Interviewer: The target is a CENP-V/GFA domain-containing protein from Xanthomonadales: MALSLRCECGQVEGTVEAGHAYTRASCYCRDCQAYARWLDKPGLTDAHGGTDIVAMNPQAVRITSGAERVSCMSLTDKGLLRWYASCCRTPLGNTPRDGNTAYVGLVAVALSPSKAVDDAFGPAGRTRINVKSAQGEVKPTPLAFVVDGLRIFGGIIGSKLRRQPPSLFFDANGQSIRTPEVLAESERASLYDRD

The starting minibinder is: GRRELAEALVREMRIFLRIMNSDEPEERERFIAVFERAMERVAEDPGNARAYLQPLPEEPPDFLHPRFYEALFDFIEELFRRAS

The predicted pose of the binder on its target:
Amino acid sequence: MALSLRCECGQVEGTVEAGHAYTRASCYCRDCQAYARWLDKPGLTDAHGGTDIVAMNPQAVRITSGAERVSCMSLTDKGLLRWYASCCRTPLGNTPRDGNTAYVGLVAVALSPSKAVDDAFGPAGRTRINVKSAQGEVKPTPLAFVVDGLRIFGGIIGSKLRRQPPSLFFDANGQSIRTPEVLAESERASLYDRD
Amino acid sequence: GRRELAEALVREMRIFLRIMNSDEPEERERFIAVFERAMERVAEDPGNARAYLQPLPEEPPDFLHPRFYEALFDFIEELFRRAS
Repeated sequence: MALSLRCECGQVEGTVEAGHAYTRASCYCRDCQAYARWLDKPGLTDAHGGTDIVAMNPQAVRITSGAERVSCMSLTDKGLLRWYASCCRTPLGNTPRDGNTAYVGLVAVALSPSKAVDDAFGPAGRTRINVKSAQGEVKPTPLAFVVDGLRIFGGIIGSKLRRQPPSLFFDANGQSIRTPEVLAESERASLYDRD
Repeated sequence: GRRELAEALVREMRIFLRIMNSDEPEERERFIAVFERAMERVAEDPGNARAYLQPLPEEPPDFLHPRFYEALFDFIEELFRRAS
């Protein structure tokens, strides 16, 4: 079953090679929740404020159409880069600010079809991280965190040892292809204070 | 060389922790300081990598789970062994 990256309105499309995923995790951190509020769309989080993320090697992901509609923001000047489709504000993925680190957290809402995502990566919520910030009670998955953290870090280091070039949202020097829009402090603060 | 590997491990660990733990910046920086010092020592004496990050805190944050920590250092020992 083929796996696609696609924004809600269909203008941004891409392909995902499932064999290069590190893990799938639900992240309840304050930053992910603030980002979802900034996007201001229904269906971006679970009932407890968690974002469903597929962490993977960026070489496994390609934007095949609509690249001019891809925009970048960050919540702070040192935070993760948050990539989204400007046409419909669908989140696509999150990356470090440096493209020489082989990591992209794809946002599962942009992955289709849902059955292929579950078949390739397991069901949503198998790993749950940063649960202390969840809305309501969410049980942590500490052993799953151990395995998944090692897969991510090992993948990052392995890619560096193989001298994997930057890809996806970065140029050959590892610089982002978009200047991120960094939120002003007052705008950022309002996203974290909501109940 | 081993020094370059140690520097790369610290750089990537800082990024990795930012990915995994955005809610506890003080704990991230505390761990990074310990990790950086450990990598300097491991680069000089890779056969004793595990000794440089014992003991763990009594109640470690999630990213310092003892099994993660043990597996991480097994991985690091192997990296330095291959770089020799």

Designer: Every structure and binding outcome here is computed, not measured.

Interviewer: The first candidate carries D62T, F63E and L79R. Binder Phe63 rests against target Phe145, which Asp62 grazes, while Leu79 skims target Ile157 and Leu161. Would predicted binding stay the same?

Designer: No, it would decrease, so the starting design remains the parent. Glu63 hydrogen-bonds to the backbone of target Asn130, while Thr62 and Arg79 make only glancing contact. Uncovering Phe145 may cost more than that bond returns.

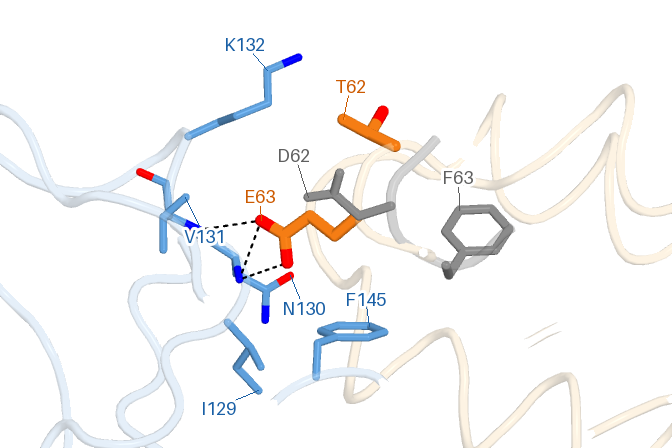
F63E and D62T near target Asn130, Lys132 and Phe145, with the old binder overlaid on the new pose, old side chains gray, new ones orange and target residues blue. Dashes in these pictures mark polar contacts in a single prediction; only those that persist from model to model count as bonds in the text.

Interviewer: Next come A8I and N21F. Binder Ala8 just reaches target Lys160, and Asn21 brushes target Asn130. Is this candidate predicted to outperform the parent?

Designer: Yes, and it becomes the parent. Ile8 lies against Lys160, and Phe21 meets target Phe145 as binder Phe63 lets go. Binder Arg11 also gains a salt bridge to target Asp98. Both larger side chains plausibly bury more nonpolar surface, though their contributions can't be separated.

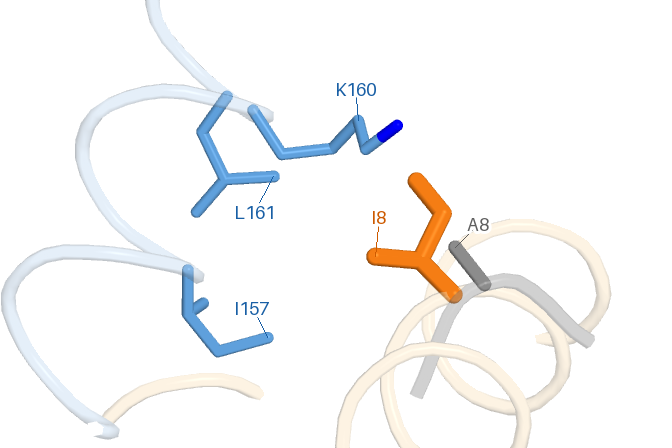
A8I beside target Ile157, Lys160 and Leu161.

Interviewer: Take I19V, E24W and R67K. Binder Ile19 touches target Pro96 and Tyr103, Glu24 grazes target Lys132, and Arg67 leans on target Val146. How does this fare in the predictions?

Designer: About equally, so the parent stays. Val19 keeps only Tyr103, Lys67 keeps Val146, and Trp24 contacts Lys132 and hydrogen-bonds to target Asn130. Binder Phe68 and Ala71 leave target Leu150, so gains and losses may cancel.

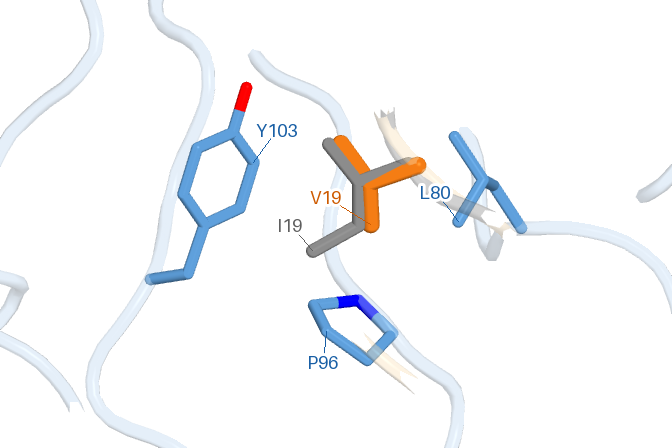
I19V with target Leu80, Pro96 and Tyr103.

Interviewer: Binder Phe68 spans target Phe145, Val146, Gly149 and Leu150, and Leu72 meets target Phe153. What do F68G and L72A do to predicted binding strength?

Designer: It falls sharply. Gly68 only skims target Pro142, and Ala72 skims Val146. Such small residues probably leave the hydrophobic face of the target helix uncovered, and glycine may also loosen the binder's own helix.

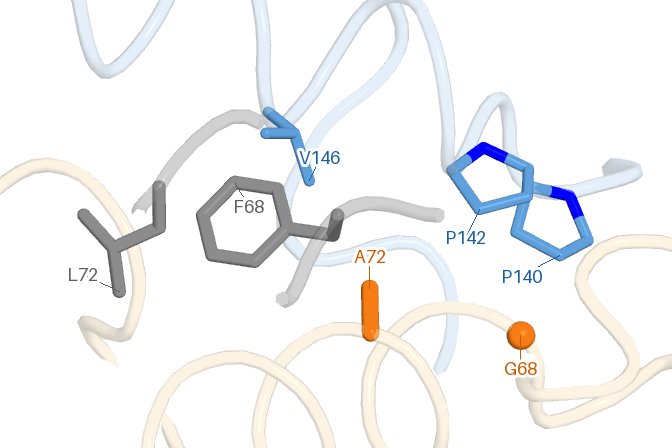
F68G and L72A near target Pro140, Pro142 and Val146, with the old binder overlaid on the new pose.

Interviewer: Now R18Q, L64F and A71G. Binder Arg18 and Leu64 have no steady partner, while Ala71 touches target Leu150. Is this bad news for predicted binding?

Designer: No, it's good news, and these substitutions join A8I and N21F in the parent. Gln18 hydrogen-bonds to the backbone of target Lys78 and rests on target Leu80, while Phe64 reaches target Phe145. Putting idle positions to work apparently outweighs Gly71's fainter contact with Leu150.

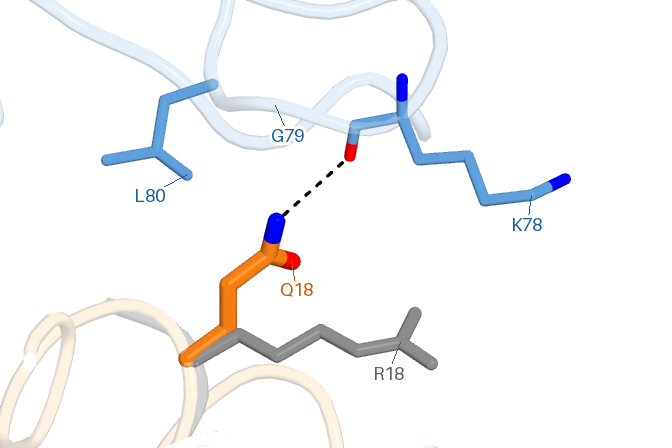
R18Q beside target Lys78, Gly79 and Leu80.

Interviewer: Consider D23S and L72S. Binder Asp23 nestles against target Cys29 and Arg30, hydrogen-bonding to the Arg30 backbone and target Ser133. Leu72 touches target Phe153. Is predicted affinity better?

Designer: No, far poorer. Ser23 loses those hydrogen bonds, and Ser72 leaves Phe153, merely grazing target Leu150. The binder probably gives up a polar anchor and hydrophobic cover together.

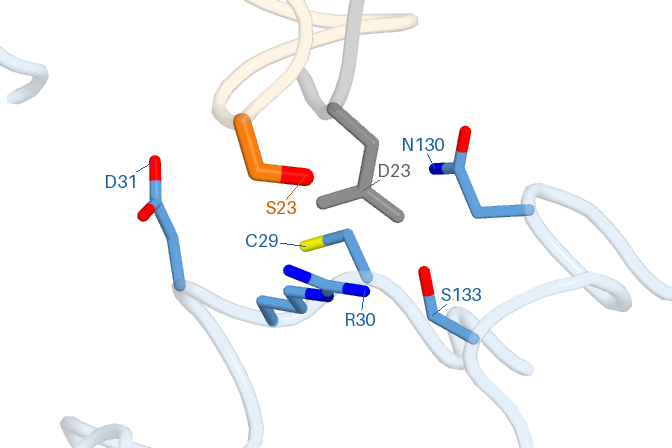
D23S among target Cys29, Arg30, Asp31 and Ser133.

Interviewer: Binder Arg11 pairs with target Asp98, though near the like-charged Lys160. Phe64 touches target Phe145, and Phe68 covers Phe145, Val146, Gly149 and Leu150. With R11L, F64M and F68Y, would predicted binding hold steady?

Designer: No, it would drop. Leu11 cannot form the salt bridge, Met64 finds no stable partner, and Tyr68 retains only Val146 and Leu150. The lost charge pair and reduced cover on Phe145 could both contribute.

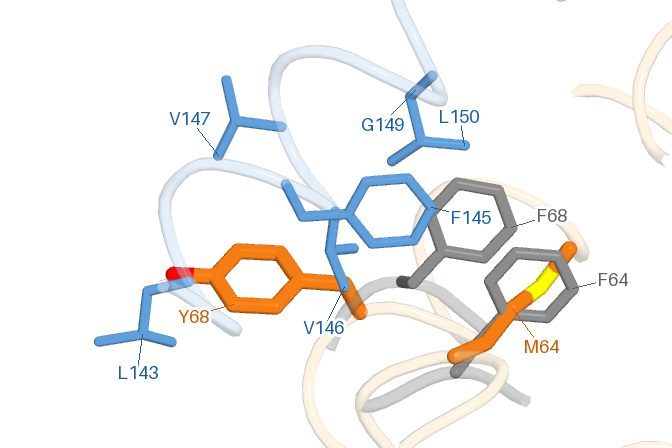
F68Y and F64M near target Phe145, Val146, Gly149 and Leu150.

Interviewer: Then R11E, I19L and D23Q. Binder Arg11 pairs with target Asp98, Ile19 touches target Tyr103, and Asp23 bonds to target Arg30 and Ser133. Does the model put this candidate ahead?

Designer: No, far behind. Glu11 sets a negative charge beside Asp98, and Gln23 still bonds to Arg30 but loses Ser133. Leu19 adds contact with target Leu80, which seemingly cannot offset the repulsion and altered hydrogen bonding.

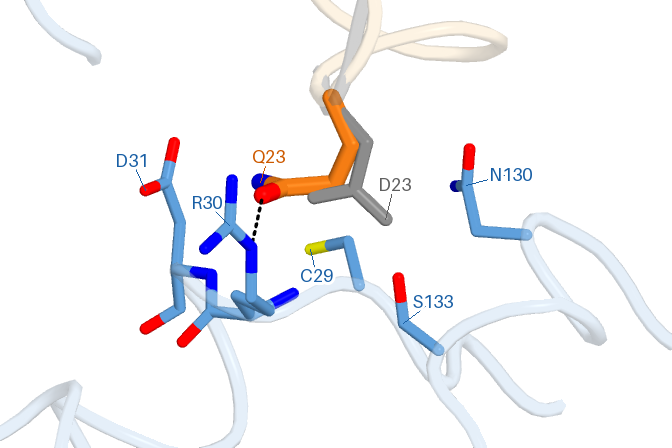
D23Q with target Cys29, Arg30 and Ser133.

Interviewer: Binder Glu12 hydrogen-bonds to target Thr101, salt-bridges Lys160 and touches Ile156 and Ile157. Phe68 covers the stretch from target Phe145 to Leu150, and Leu72 meets Phe153. How do E12L, F68M and L72F fare computationally?

Designer: Far worse. The prediction cannot place this binder reliably, so there are no new contacts to interpret. Leucine cannot make Glu12's polar bonds, but any of these substitutions might be responsible.

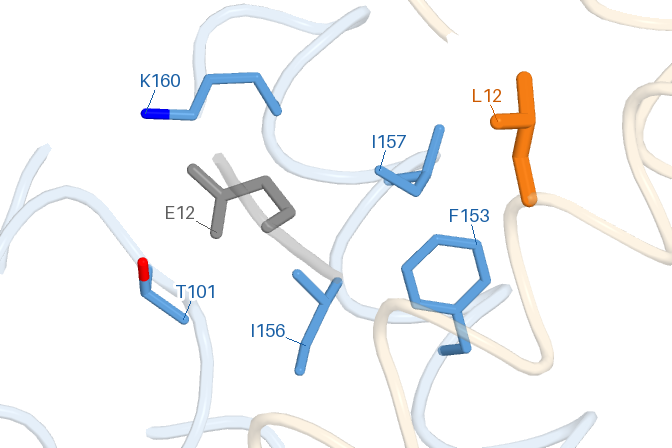
E12L near target Thr101, Ile156, Ile157 and Lys160, with the candidate overlaid on the earlier design's pose.

Interviewer: Binder Phe16 lies over target Gly149, Ile152 and Phe153, and Phe75 over target Phe153, Gly154 and Ile157. What is the predicted impact of F16M and F75Q?

Designer: Binding strength decreases greatly. The pose shifts, and although Met16 keeps the same partners, Gln75 leaves Phe153 for Ile157 and Leu161. Binder Leu9 loses Phe153 too. A flexible chain and a polar amide may cover this patch less well than the rings.

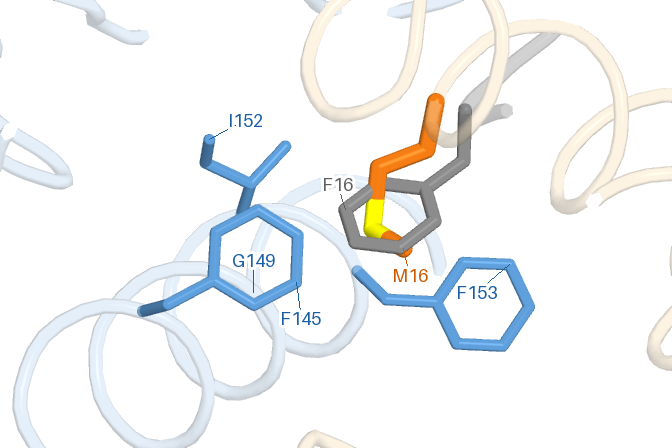
F16M against target Phe145, Gly149, Ile152 and Phe153.

Interviewer: What about I15Y and F75L? Binder Ile15 touches target Pro96 and Thr101, and Phe75 again covers Phe153, Gly154 and Ile157. Is that bad news in the model?

Designer: Neither good nor bad, so the parent stays. Tyr15 keeps its partners and adds target Asp98, while Leu75 holds only Phe153. A hydrophobic side chain may suffice at 75, unless Tyr15 is compensating.

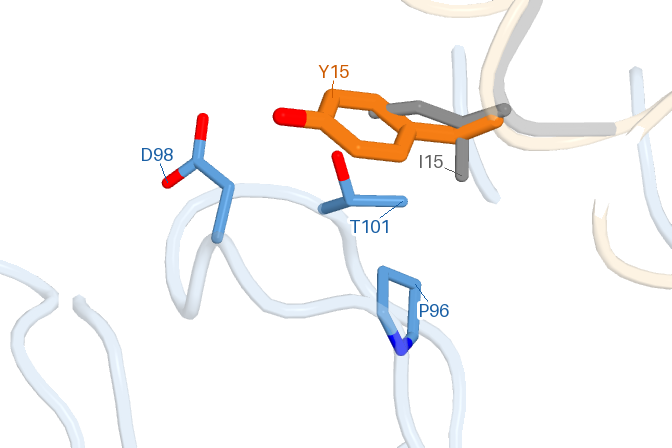
I15Y beside target Pro96, Asp98 and Thr101.

Interviewer: Now L9F and F21M. Binder Leu9 sits against target Phe153 and Ile157, and Phe21 against target Phe145. Is expected affinity higher?

Designer: No, it's lower. Phe9 keeps the same partners, but Met21 leaves Phe145 and only brushes target Asn130. Binder Phe63 returns to Phe145, apparently without making up for the lost ring, though crowding by Phe9 remains possible.

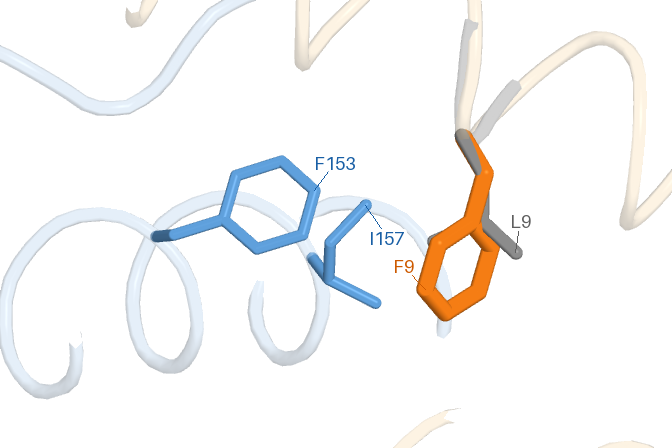
L9F against target Phe153 and Ile157.

Interviewer: Binder Arg11 pairs with target Asp98, Phe21 touches target Phe145, and Asp23 bonds to target Arg30 and Ser133. Would R11E, F21L and D23S leave predicted binding unchanged?

Designer: No, it would decline. Glu11 again faces a like charge, and Leu21 misses Phe145, as methionine does. Ser23 this time hydrogen-bonds to target Arg30 and Asp31, which may soften the loss.

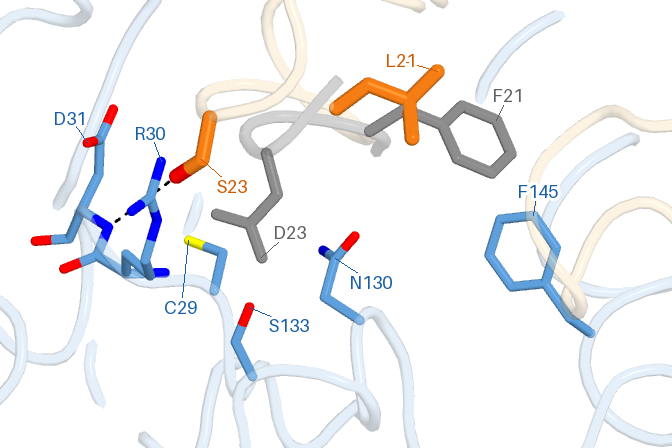
D23S and F21L near target Arg30, Asp31, Asn130 and Phe145.

Interviewer: Take L9N, R67E and L79V. Binder Leu9 contacts target Phe153 and Ile157, Arg67 contacts target Val146, and Leu79 skims target Ile157 and Leu161. Is this predicted to beat the parent?

Designer: No, they perform alike, and the parent stays. Asn9 only grazes its partners, Glu67 still rests on Val146, and Val79 remains marginal. Leu9's packing seems dispensable, and position 67 appears to accept either charge.

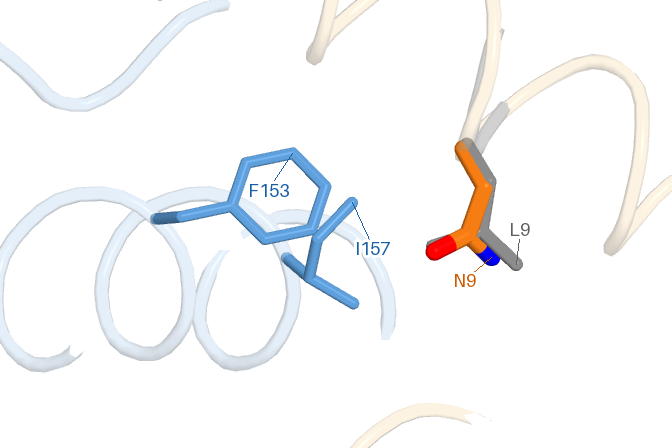
L9N beside target Phe153 and Ile157.

Interviewer: Binder Ile19 touches target Tyr103. Met20 contacts target Ile129, Phe145 and Ile152, with a backbone hydrogen bond to Asn130. How do I19V and M20N compare in the predictions?

Designer: About equally, so neither is kept. Val19 holds Tyr103, and Asn20 retains Phe145 and the backbone bond, which may matter more than the lost isoleucine contacts. Binder Phe16 also reaches Phe145, perhaps compensating.

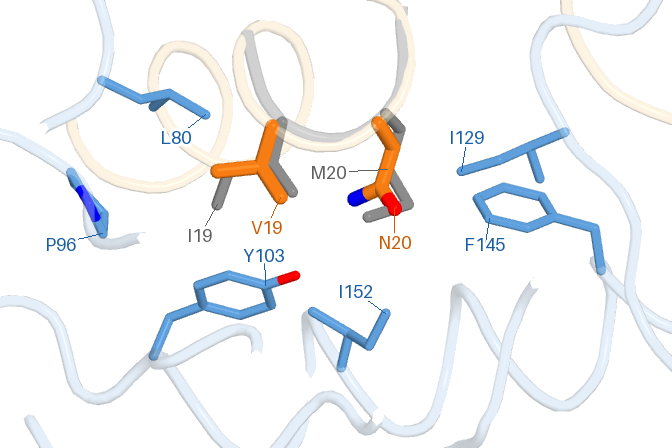
M20N and I19V near target Tyr103, Ile129, Phe145 and Ile152.

Interviewer: Binder Ile8 leans on target Lys160, while Phe21 and Phe64 both touch target Phe145. What happens to predicted binding strength with I8E, F21M and F64Q?

Designer: It drops steeply. Glu8 gains a salt bridge to Lys160, but neither Met21 nor Gln64 holds Phe145. Losing both rings probably outweighs the new charge pair, even with binder Phe63 stepping in.

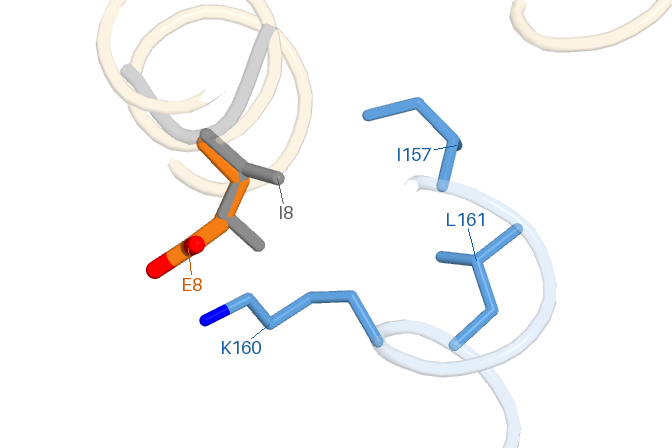
I8E near target Ile157, Lys160 and Leu161.

Interviewer: Which design comes out best overall?

Designer: The parent carrying A8I, R18Q, N21F, L64F and A71G. It is predicted to bind far better than the start, with a confidently modelled interface: GRRELAEILVREMRIFLQIMFSDEPEERERFIAVFERAMERVAEDPGNARAYLQPLPEEPPDFFHPRFYEGLFDFIEELFRRAS

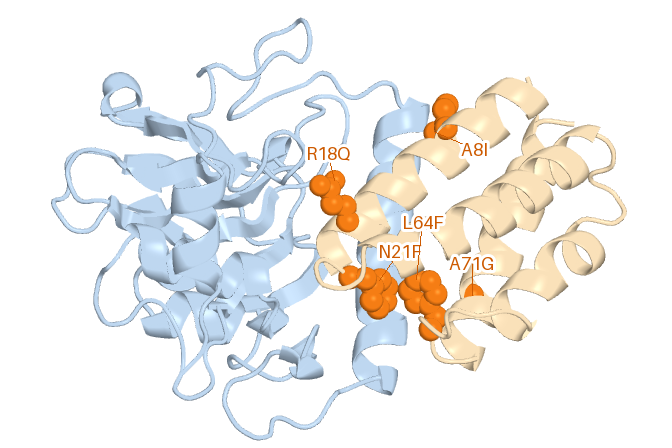
The final complex, with the target pale blue, the binder pale orange and side chains that differ from the start as orange spheres.

Interviewer: What does this target want from a binder?

Designer: The predictions favor hydrophobic cover along the target's helical surface from Phe145 to Ile157. That means phenylalanines at binder positions 21 and 64 against Phe145, Phe68 and Phe16 around target Gly149, and Leu72 plus phenylalanine or leucine at 75 against target Phe153.

Around that patch, they favor matched polar partners: binder Arg11 for target Asp98, Glu12 for target Thr101 and Lys160, and Asp23 for target Arg30 and Ser133. Binder Gln18 by target Lys78 and Ile8 on Lys160 also belong to the improved designs. Binder positions 9, 15, 19, 20 and 67 accept some variation.

The predictions disfavor tiny side chains at binder 68 and 72, polar ones at 72 and 75, a negative charge at 11, and losing the rings at 21 and 64. Extra hydrogen bonds or salt bridges do not rescue the candidates that give up those rings. Because substitutions always come in groups here, each single-position preference remains an inference.